# Antibody variants against a DUF7678 domain-containing protein

Target, a DUF7678 domain-containing protein from Planctomycetota: MAHVCHRDAKRDATDHGATTMNETHEPFDYDLAAGLRILKVTARPHAPGTWVTGVLDEFRFEALVFAEHADERDQELGESRIAKLWIARRDTKRTVFNWDRGLDIPAASDKTQAVADFLAAGLAEHVFGR

Starting antibody Fv, with its heavy chain (HC) and light chain (LC) each numbered sequentially: VH: QVQLQESGPGLVKPSETLSLTCTVSGFDVSIPGNHWVRQAPGKGLEWLGVIRQGGKTYYNTPFTSRLTISVDTSKNQFSLKLSSVTAADTAVYYCARLDKFDILHWGQGTLVTVSS VL: EIVLTQSPDFQSVTPKEKVTITCRASQSYRAVYHWYQQKPDQSPKLLIKHHITLESGIPSRFSGSGSGTDFTLTINSLEAEDAATYYCQQDAYDTITFGQGTKLEIK

Predicted starting complex, target first:
Amino acid sequence: MAHVCHRDAKRDATDHGATTMNETHEPFDYDLAAGLRILKVTARPHAPGTWVTGVLDEFRFEALVFAEHADERDQELGESRIAKLWIARRDTKRTVFNWDRGLDIPAASDKTQAVADFLAAGLAEHVFGR
Amino acid sequence: QVQLQESGPGLVKPSETLSLTCTVSGFDVSIPGNHWVRQAPGKGLEWLGVIRQGGKTYYNTPFTSRLTISVDTSKNQFSLKLSSVTAADTAVYYCARLDKFDILHWGQGTLVTVSS
Amino acid sequence: EIVLTQSPDFQSVTPKEKVTITCRASQSYRAVYHWYQQKPDQSPKLLIKHHITLESGIPSRFSGSGSGTDFTLTINSLEAEDAATYYCQQDAYDTITFGQGTKLEIK
């Protein structure tokens, strides 16, 4: 009991047309964190910004992250301190998301969008500790 | 493989509108990041503009009043219109598009001459 | 607006020598920089991406370095096939800018 703090089955049973569309937020969030592996962290020589390469489940990603937020909102993804984020499938190497001071290639799937959101929420904090 | 090919008239009269089309294969043109670049004879590369997500366009400053970039998803094409051309607009025109970050894939280029 | 200024505009060099081409940006941004090679009647070819990363298939004699406003393309031990014009490119915010080019001839 105390080990489960979420209510994945409590959602209103029906959004309109497909009951399989019920969202089980907490299990998928846990799965994304468990699937993350940082492969390389490289501070740019003589410039701010840090390149990060990693994988998350079936995806590979590369990001340019900063210790501080951008002065302009469109210079980072949301409030993420990420100036560039690229996500591709590991098996095909096909790009499924590209954000570079604006959305260039939108997420190819709901899972791709969830991965992008997860990285936006926490990647810079992971790299810089804050 | 992504391939881009420019097409359109090779000769345009002064004061008229230069119109070019880029046909894309191996990639869906509705995915944003479609660029135009030109190169006048003997000169350097000059970025013209891009069409991004939501149809937002960004044009190089000298061209903001004359340049239109658009996408035709039914033909997997994107286009350039440059109005009120002069001889200074004679150039090889390249279409290009993004894949990863700001890395461009280039077409082979097409020469457009502006002459009476 | 960012202006990229390359140096030199032109250089005639001897095979097997080291060549350095520089690119200076008028402002420092969160941008990254790329290097292209262009031979006559051809489209530009990407050599170096994101300052230092060699594009697949490019010979290891090419390298990139630099940060801030100053960036360098180095060709170690030139080959005759390296005769071309070289461009730096930056992508900052909502625009792309190219340097004016550096033409290399091989003696």

All structures and shifts in binding are computed predictions, unconfirmed by measurement.

## Trial 1: HC glutamine 53 to tyrosine, LC aspartate 94 to lysine

HC Gln53 only grazes target Leu103 and Pro106, and LC Asp94 has no lasting contact. Due to these changes, the predicted interaction is greatly reinforced, and the variant becomes the running best.

HC Tyr53 lies against target Leu103, Asp104 and Pro106, while LC Lys94 hydrogen-bonds to the target's Arg101 backbone. The ring probably covers this partly nonpolar patch better, though either change may contribute.

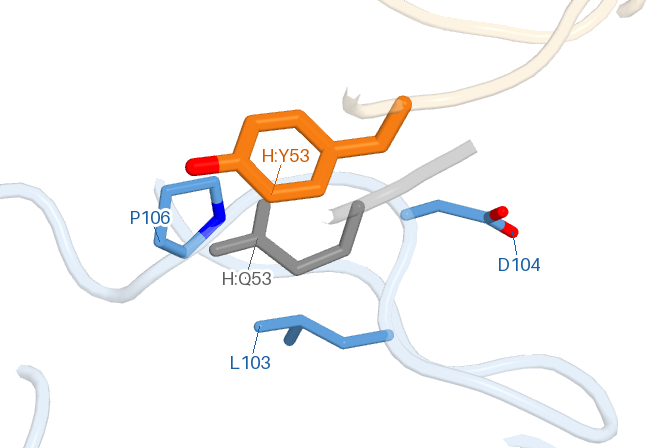
HC glutamine 53 (gray) to tyrosine (orange), with target Leu103, Asp104 and Pro106 (blue). These views use one predicted model apiece and draw its polar contacts as dashes; the text counts only contacts that most of the models share.

## Trial 2: HC glycine 33 to lysine, LC histidine 51 to alanine

HC Gly33 has no stable partner, while LC His51 hydrogen-bonds to target Arg44. With these changes, the modelled complex seems more tightly bound, and both are kept.

HC Lys33 forms salt bridges with target Asp100 and Asp104, and LC Ala51 rests on target His46. Placing a positive charge between the acids plausibly outweighs the lost hydrogen bond.

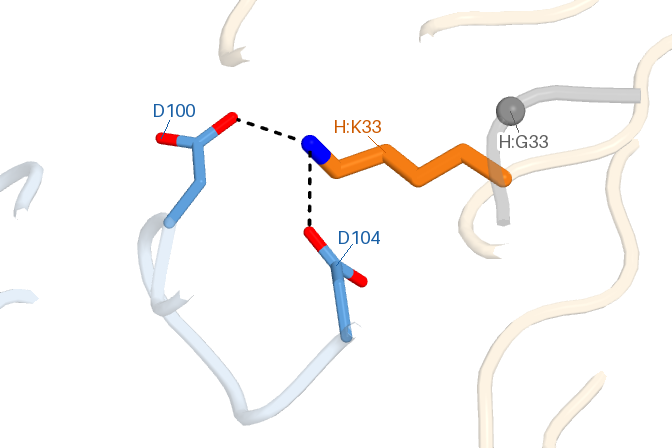
HC glycine 33 to lysine, with target Asp100 and Asp104.

## Trial 3: LC tyrosine 29 to aspartate, LC valine 32 to aspartate

In CDR-L1, Tyr29 touches target Asp71 and hydrogen-bonds to its backbone, while LC Val32 brushes target Arg44 and Lys84. For this variant, predicted binding strength persists, and the running best stands.

LC Asp32 pairs with target Lys84, but LC Asp29 holds nothing steadily. Gain and loss may cancel.

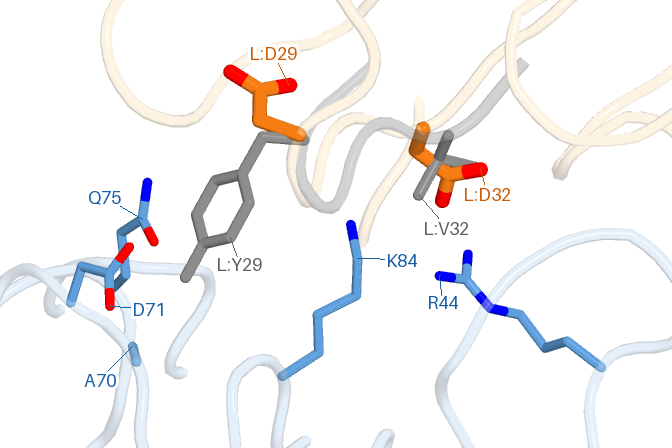
LC valine 32 and tyrosine 29 to aspartate, with target Arg44, Asp71 and Lys84.

## Trial 4: LC tyrosine 29 to arginine, LC tyrosine 93 to valine

LC Tyr29 contacts target Asp71, and LC Tyr93 meets target Asp74, Gln75 and Arg101. As a result of the changes, computed affinity is neither gained nor lost, so neither is kept.

LC Arg29 forms a salt bridge with target Glu72, perhaps compensating for the smaller LC Val93, which reaches only target Gln75.

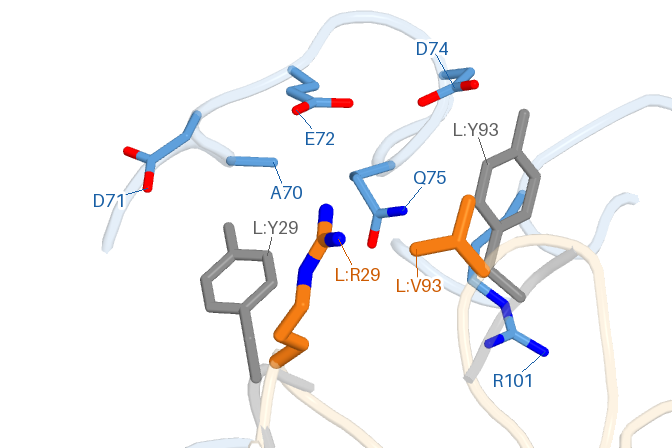
LC tyrosine 93 to valine and tyrosine 29 to arginine, with target Asp71, Glu72 and Gln75.

## Trial 5: HC phenylalanine 27 to tryptophan, LC alanine 51 to histidine

HC Phe27 leans on target Lys93 and Arg94, and LC Ala51 on target His46. In the model, the changes render the binder no more or less sticky, and both are dropped.

HC Trp27 retains target Arg94, while LC His51 regains its hydrogen bond to target Arg44. These look like even trades.

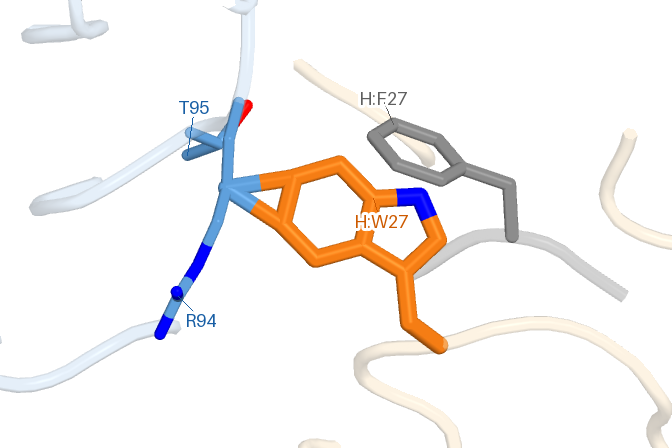
HC phenylalanine 27 to tryptophan, overlaid on the new pose, with target Arg94 and Thr95.

## Trial 6: HC tyrosine 53 to lysine, LC arginine 30 to methionine

HC Tyr53 covers target Leu103, Asp104 and Pro106. LC Arg30 lies along target Phe66 and Ala70 and hydrogen-bonds to the Glu68 backbone. This variant is predicted to be far less able to bind, and is set aside.

HC Lys53 loses target Leu103, and LC Met30 keeps only target Phe66. Lysine lacks a flat ring and methionine cannot donate arginine's hydrogen bond, so either could be responsible.

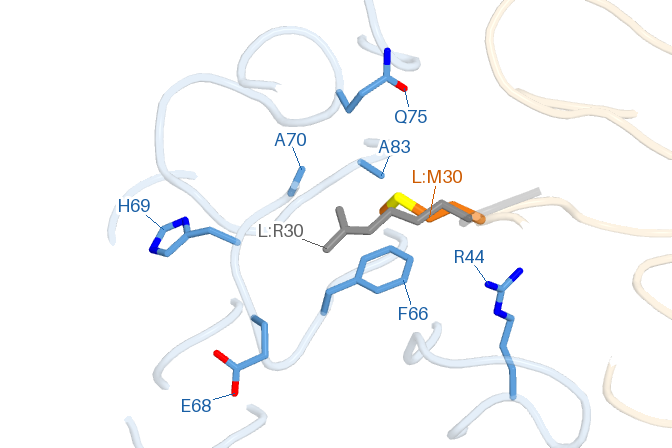
LC arginine 30 to methionine, with target Phe66, Glu68 and Ala70.

## Trial 7: HC phenylalanine 101 to methionine, LC isoleucine 52 to leucine

Phe101, in CDR-H3, nestles among target Trp51, Glu62, Lys84, Leu85, Trp86 and Asp100. LC Ile52 touches target Pro45. Due to the changes, the computed interaction is undermined, and the running best stays.

HC Met101 keeps only target Trp51, whereas LC Leu52 adds target His46. The likelier cause is losing the broad ring that spans the target's strands.

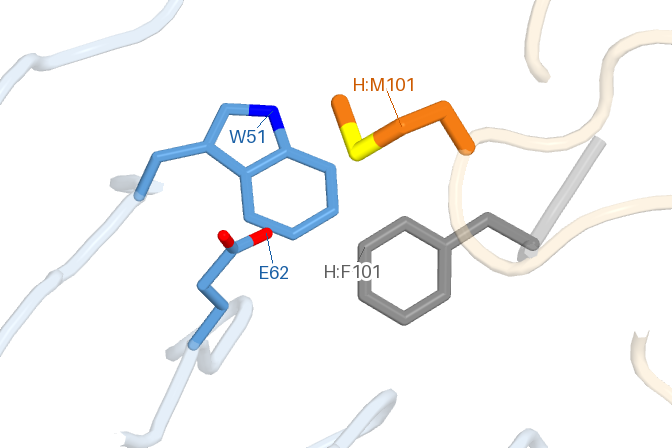
HC phenylalanine 101 to methionine, overlaid on the new pose, with target Trp51 and Glu62.

## Trial 8: HC phenylalanine 27 to tyrosine, HC tyrosine 53 to isoleucine

HC Phe27 meets target Lys93 and Arg94, and HC Tyr53 meets target Leu103, Asp104 and Pro106. With both replaced, the modelled complex seems much more loosely bound, and neither change is kept.

The binder shifts, HC Tyr27 finds no stable contact, and HC Ile53 touches only target Asp104. Both trials that remove HC Tyr53 fare badly, suggesting that its ring matters, although neither isolates it.

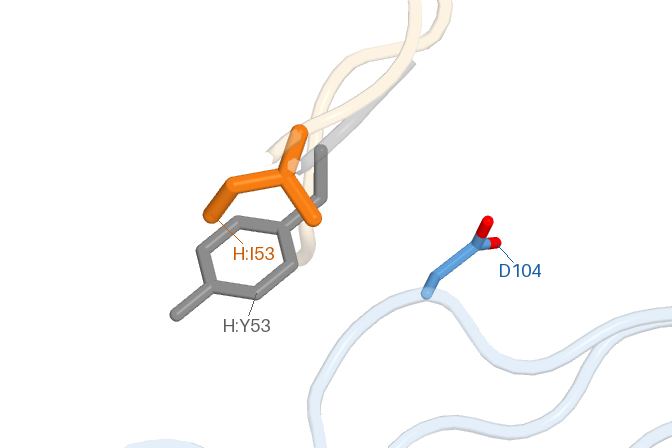
HC tyrosine 53 to isoleucine, overlaid on the new pose, with target Asp104.

## Trial 9: HC aspartate 28 to histidine, HC phenylalanine 101 to isoleucine

HC Asp28 touches target Arg94 and hydrogen-bonds to Thr95, while HC Phe101 spans the target's strands. For this variant, predicted binding strength shrinks, and it is discarded.

HC His28 disengages, and HC Ile101 reaches only target Trp51. As with methionine, hydrophobicity alone seems not to replace the ring, though the lost hydrogen bonding may also count.

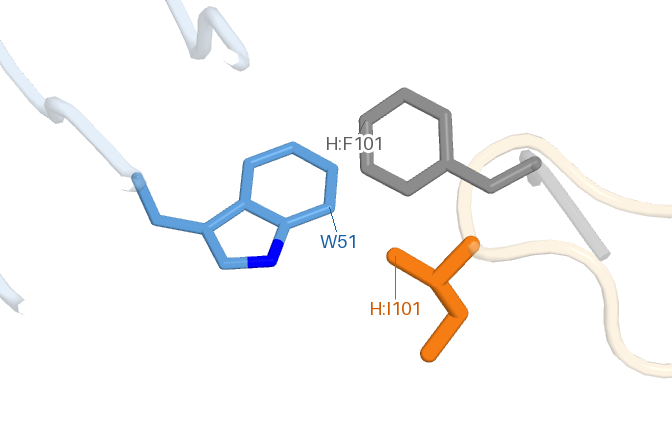
HC phenylalanine 101 to isoleucine, overlaid on the new pose, with target Trp51.

## Trial 10: HC proline 32 to glycine, LC tyrosine 29 to aspartate

HC Pro32 sits against target Asp104 and Ile105, and LC Tyr29 against target Asp71. As a result of these changes, predicted affinity is gained, and both enter the running best.

HC Gly32 makes a backbone-to-backbone hydrogen bond with target Asp104, while LC Asp29 merely skims target Arg44, Ala47 and Pro48. Glycine offers flexibility and an amide hydrogen that proline lacks, which may explain the pair's gain.

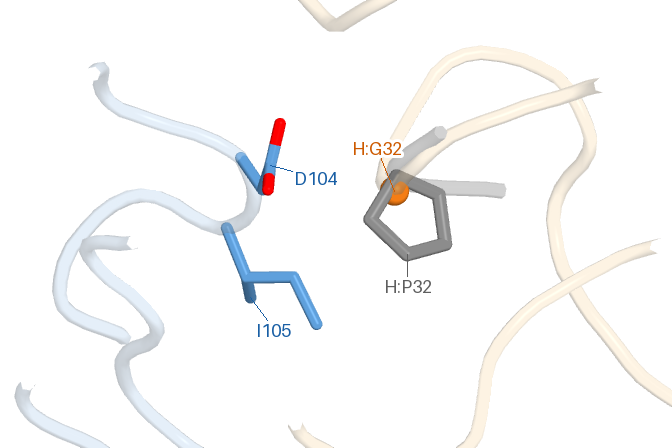
HC proline 32 to glycine, with target Asp104 and Ile105.

## Trial 11: HC glycine 32 to alanine, LC aspartate 29 to lysine

HC Gly32 bonds to the target's Asp104 backbone, and LC Asp29 skims the target's Arg44 loop. In the model, these changes render the binder far less sticky, so both are dropped.

Neither new residue holds a contact. Even a methyl group may disfavor the backbone shape that glycine allows, and LC Lys29 may be unwelcome near target Arg44.

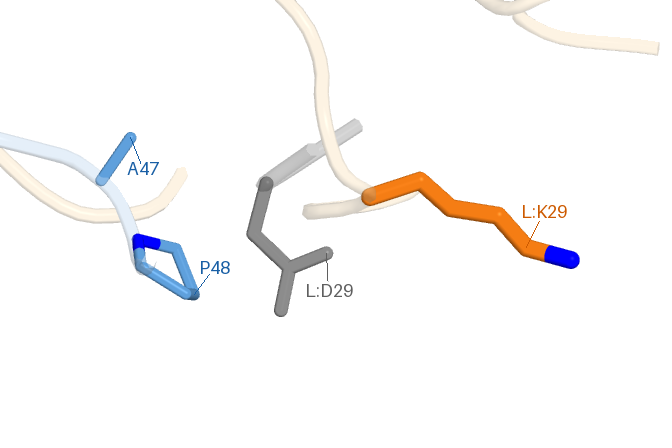
LC aspartate 29 to lysine, with target Ala47 and Pro48.

## Trial 12: HC lysine 33 to methionine, LC tyrosine 93 to serine

HC Lys33 bridges target Asp100 and Asp104, and LC Tyr93 hydrogen-bonds to target Glu72 and Asp74. This variant is expected to be less able to bind, and is not kept.

HC Met33 touches both aspartates without pairing charges, and LC Ser93 scarcely reaches the target. Since valine is tolerated at LC 93 in trial 4, the missing charge is the stronger suspect.

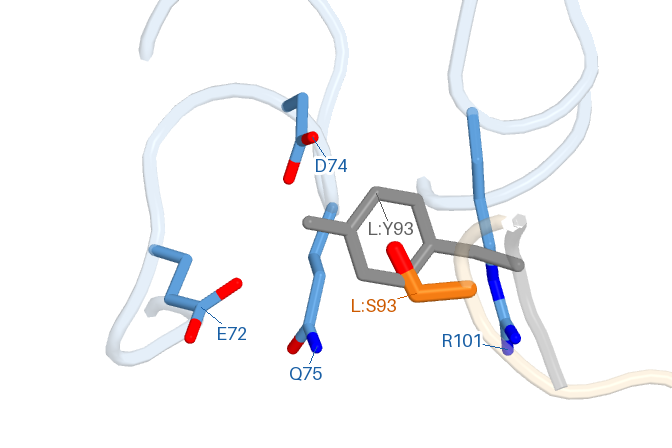
LC tyrosine 93 to serine, with target Glu72, Asp74 and Gln75.

## Trial 13: HC isoleucine 31 to histidine, HC aspartate 99 to glutamate

HC Ile31 touches target Ile105, and HC Asp99 has no regular partner. The predicted interaction is undisturbed by these changes, and the running best stands.

HC His31 reaches target Ile105 and Pro106, while HC Glu99 stays unengaged. The added contact apparently contributes little.

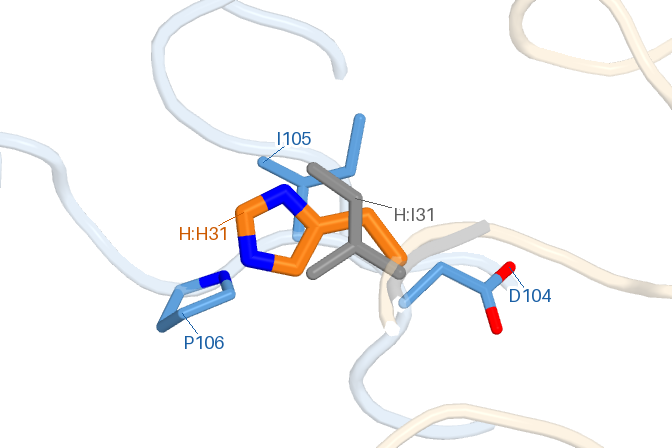
HC isoleucine 31 to histidine, with target Ile105 and Pro106.

## Trial 14: LC alanine 31 to glycine, LC valine 32 to aspartate

The LC Ala31 backbone hydrogen-bonds to target Arg44, and LC Val32 rests on target Trp51 and Lys84. With these changes, the modelled complex seems just as tightly bound, and neither is adopted.

LC Gly31 preserves the backbone bond. LC Asp32 pairs with target Arg44 and hydrogen-bonds to His46, probably just repaying the lost packing and the cost of shedding water.

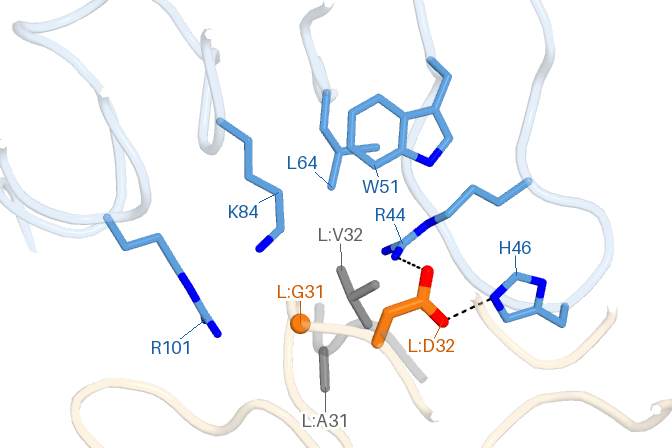
LC valine 32 to aspartate and alanine 31 to glycine, with target Arg44, His46 and Trp51.

## Trial 15: HC leucine 98 to asparagine, HC aspartate 102 to threonine

In CDR-H3, Leu98 grazes target Asp100, and HC Asp102 makes no lasting contact. For this variant, predicted binding strength grows, making it the running best.

Neither position gains a contact, although the LC Ala92 backbone now hydrogen-bonds to target Arg101. The local contacts do not explain the result, but removing a negative charge near target Asp100 might help.

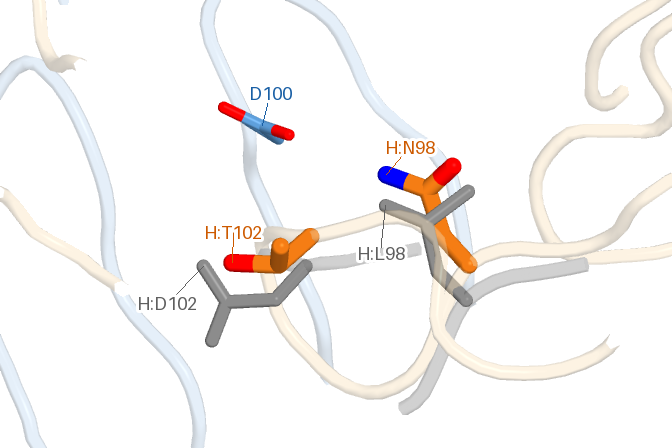
HC leucine 98 to asparagine and aspartate 102 to threonine, with target Asp100.

## Trial 16: HC aspartate 99 to glutamate, LC valine 32 to isoleucine

HC Asp99 is unengaged, and LC Val32 meets target Trp51 and Lys84. After these changes, computed affinity is neither gained nor lost, so neither is retained.

HC Glu99 still finds no partner, and LC Ile32 keeps target Lys84. Both changes conserve side-chain chemistry, which probably limits their effect.

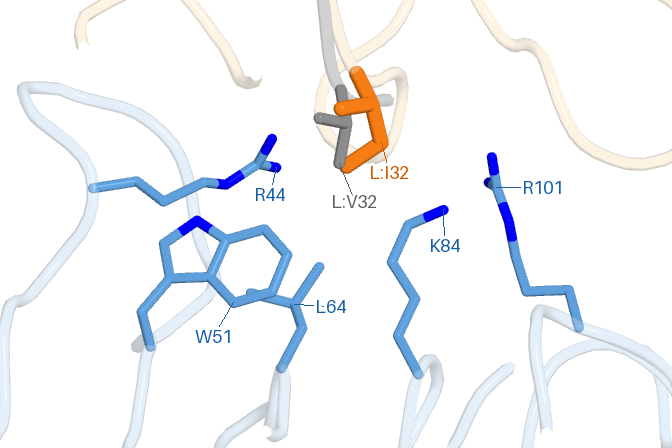
LC valine 32 to isoleucine, with target Trp51 and Lys84.

## Trial 17: HC isoleucine 31 to arginine, LC aspartate 91 to serine

HC Ile31 touches target Ile105. LC Asp91 pairs with target Lys84 but also lies near target Asp100. In the model, the changes render the binder no more or less sticky, and the running best stays.

HC Arg31 lies along target Ile105 and Pro106, while LC Ser91 only brushes target Arg101. Serine removes an attraction and a repulsion together, which may balance.

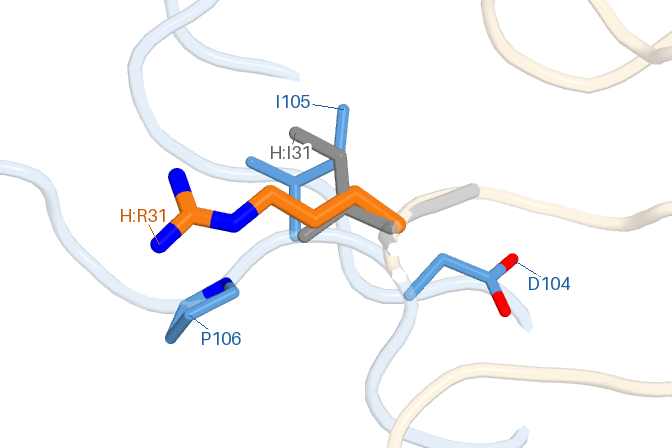
HC isoleucine 31 to arginine, with target Ile105 and Pro106.

## What this target wants from a binder

The best design is that of trial 15, predicted to bind far better than the start. It carries forward HC Gly32, Lys33, Tyr53, Asn98 and Thr102, with LC Asp29, Ala51 and Lys94.

Its sequence: VH: QVQLQESGPGLVKPSETLSLTCTVSGFDVSIGKNHWVRQAPGKGLEWLGVIRYGGKTYYNTPFTSRLTISVDTSKNQFSLKLSSVTAADTAVYYCARNDKFTILHWGQGTLVTVSS VL: EIVLTQSPDFQSVTPKEKVTITCRASQSDRAVYHWYQQKPDQSPKLLIKHAITLESGIPSRFSGSGSGTDFTLTINSLEAEDAATYYCQQDAYKTITFGQGTKLEIK

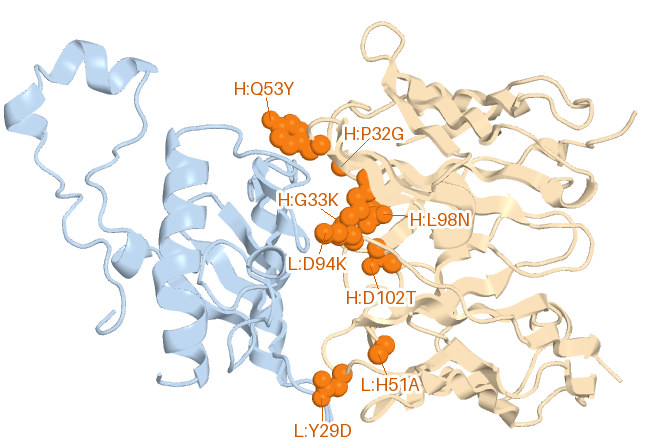
The final complex, with the target pale blue, the binder pale orange and the changed side chains as orange spheres.

Along the target's Asp100 to Pro106 stretch, the predictions favor an aromatic ring at HC 53, glycine at HC 32 for backbone pairing, and a positive charge at HC 33, which joins HC Arg52 at target Asp104. They also favor phenylalanine at HC 101 across the target's strands, arginine at LC 30 beside target Phe66, and neutral polar residues at HC 98 and 102. Because the changes come in pairs, each preference is an inference.

HC 31, HC 99 and LC 32 appear tolerant of the residues tried. The predictions argue against nonaromatic replacements at HC 53 or 101, adding a side chain at HC 32, and removing the charge at HC 33 or LC 30.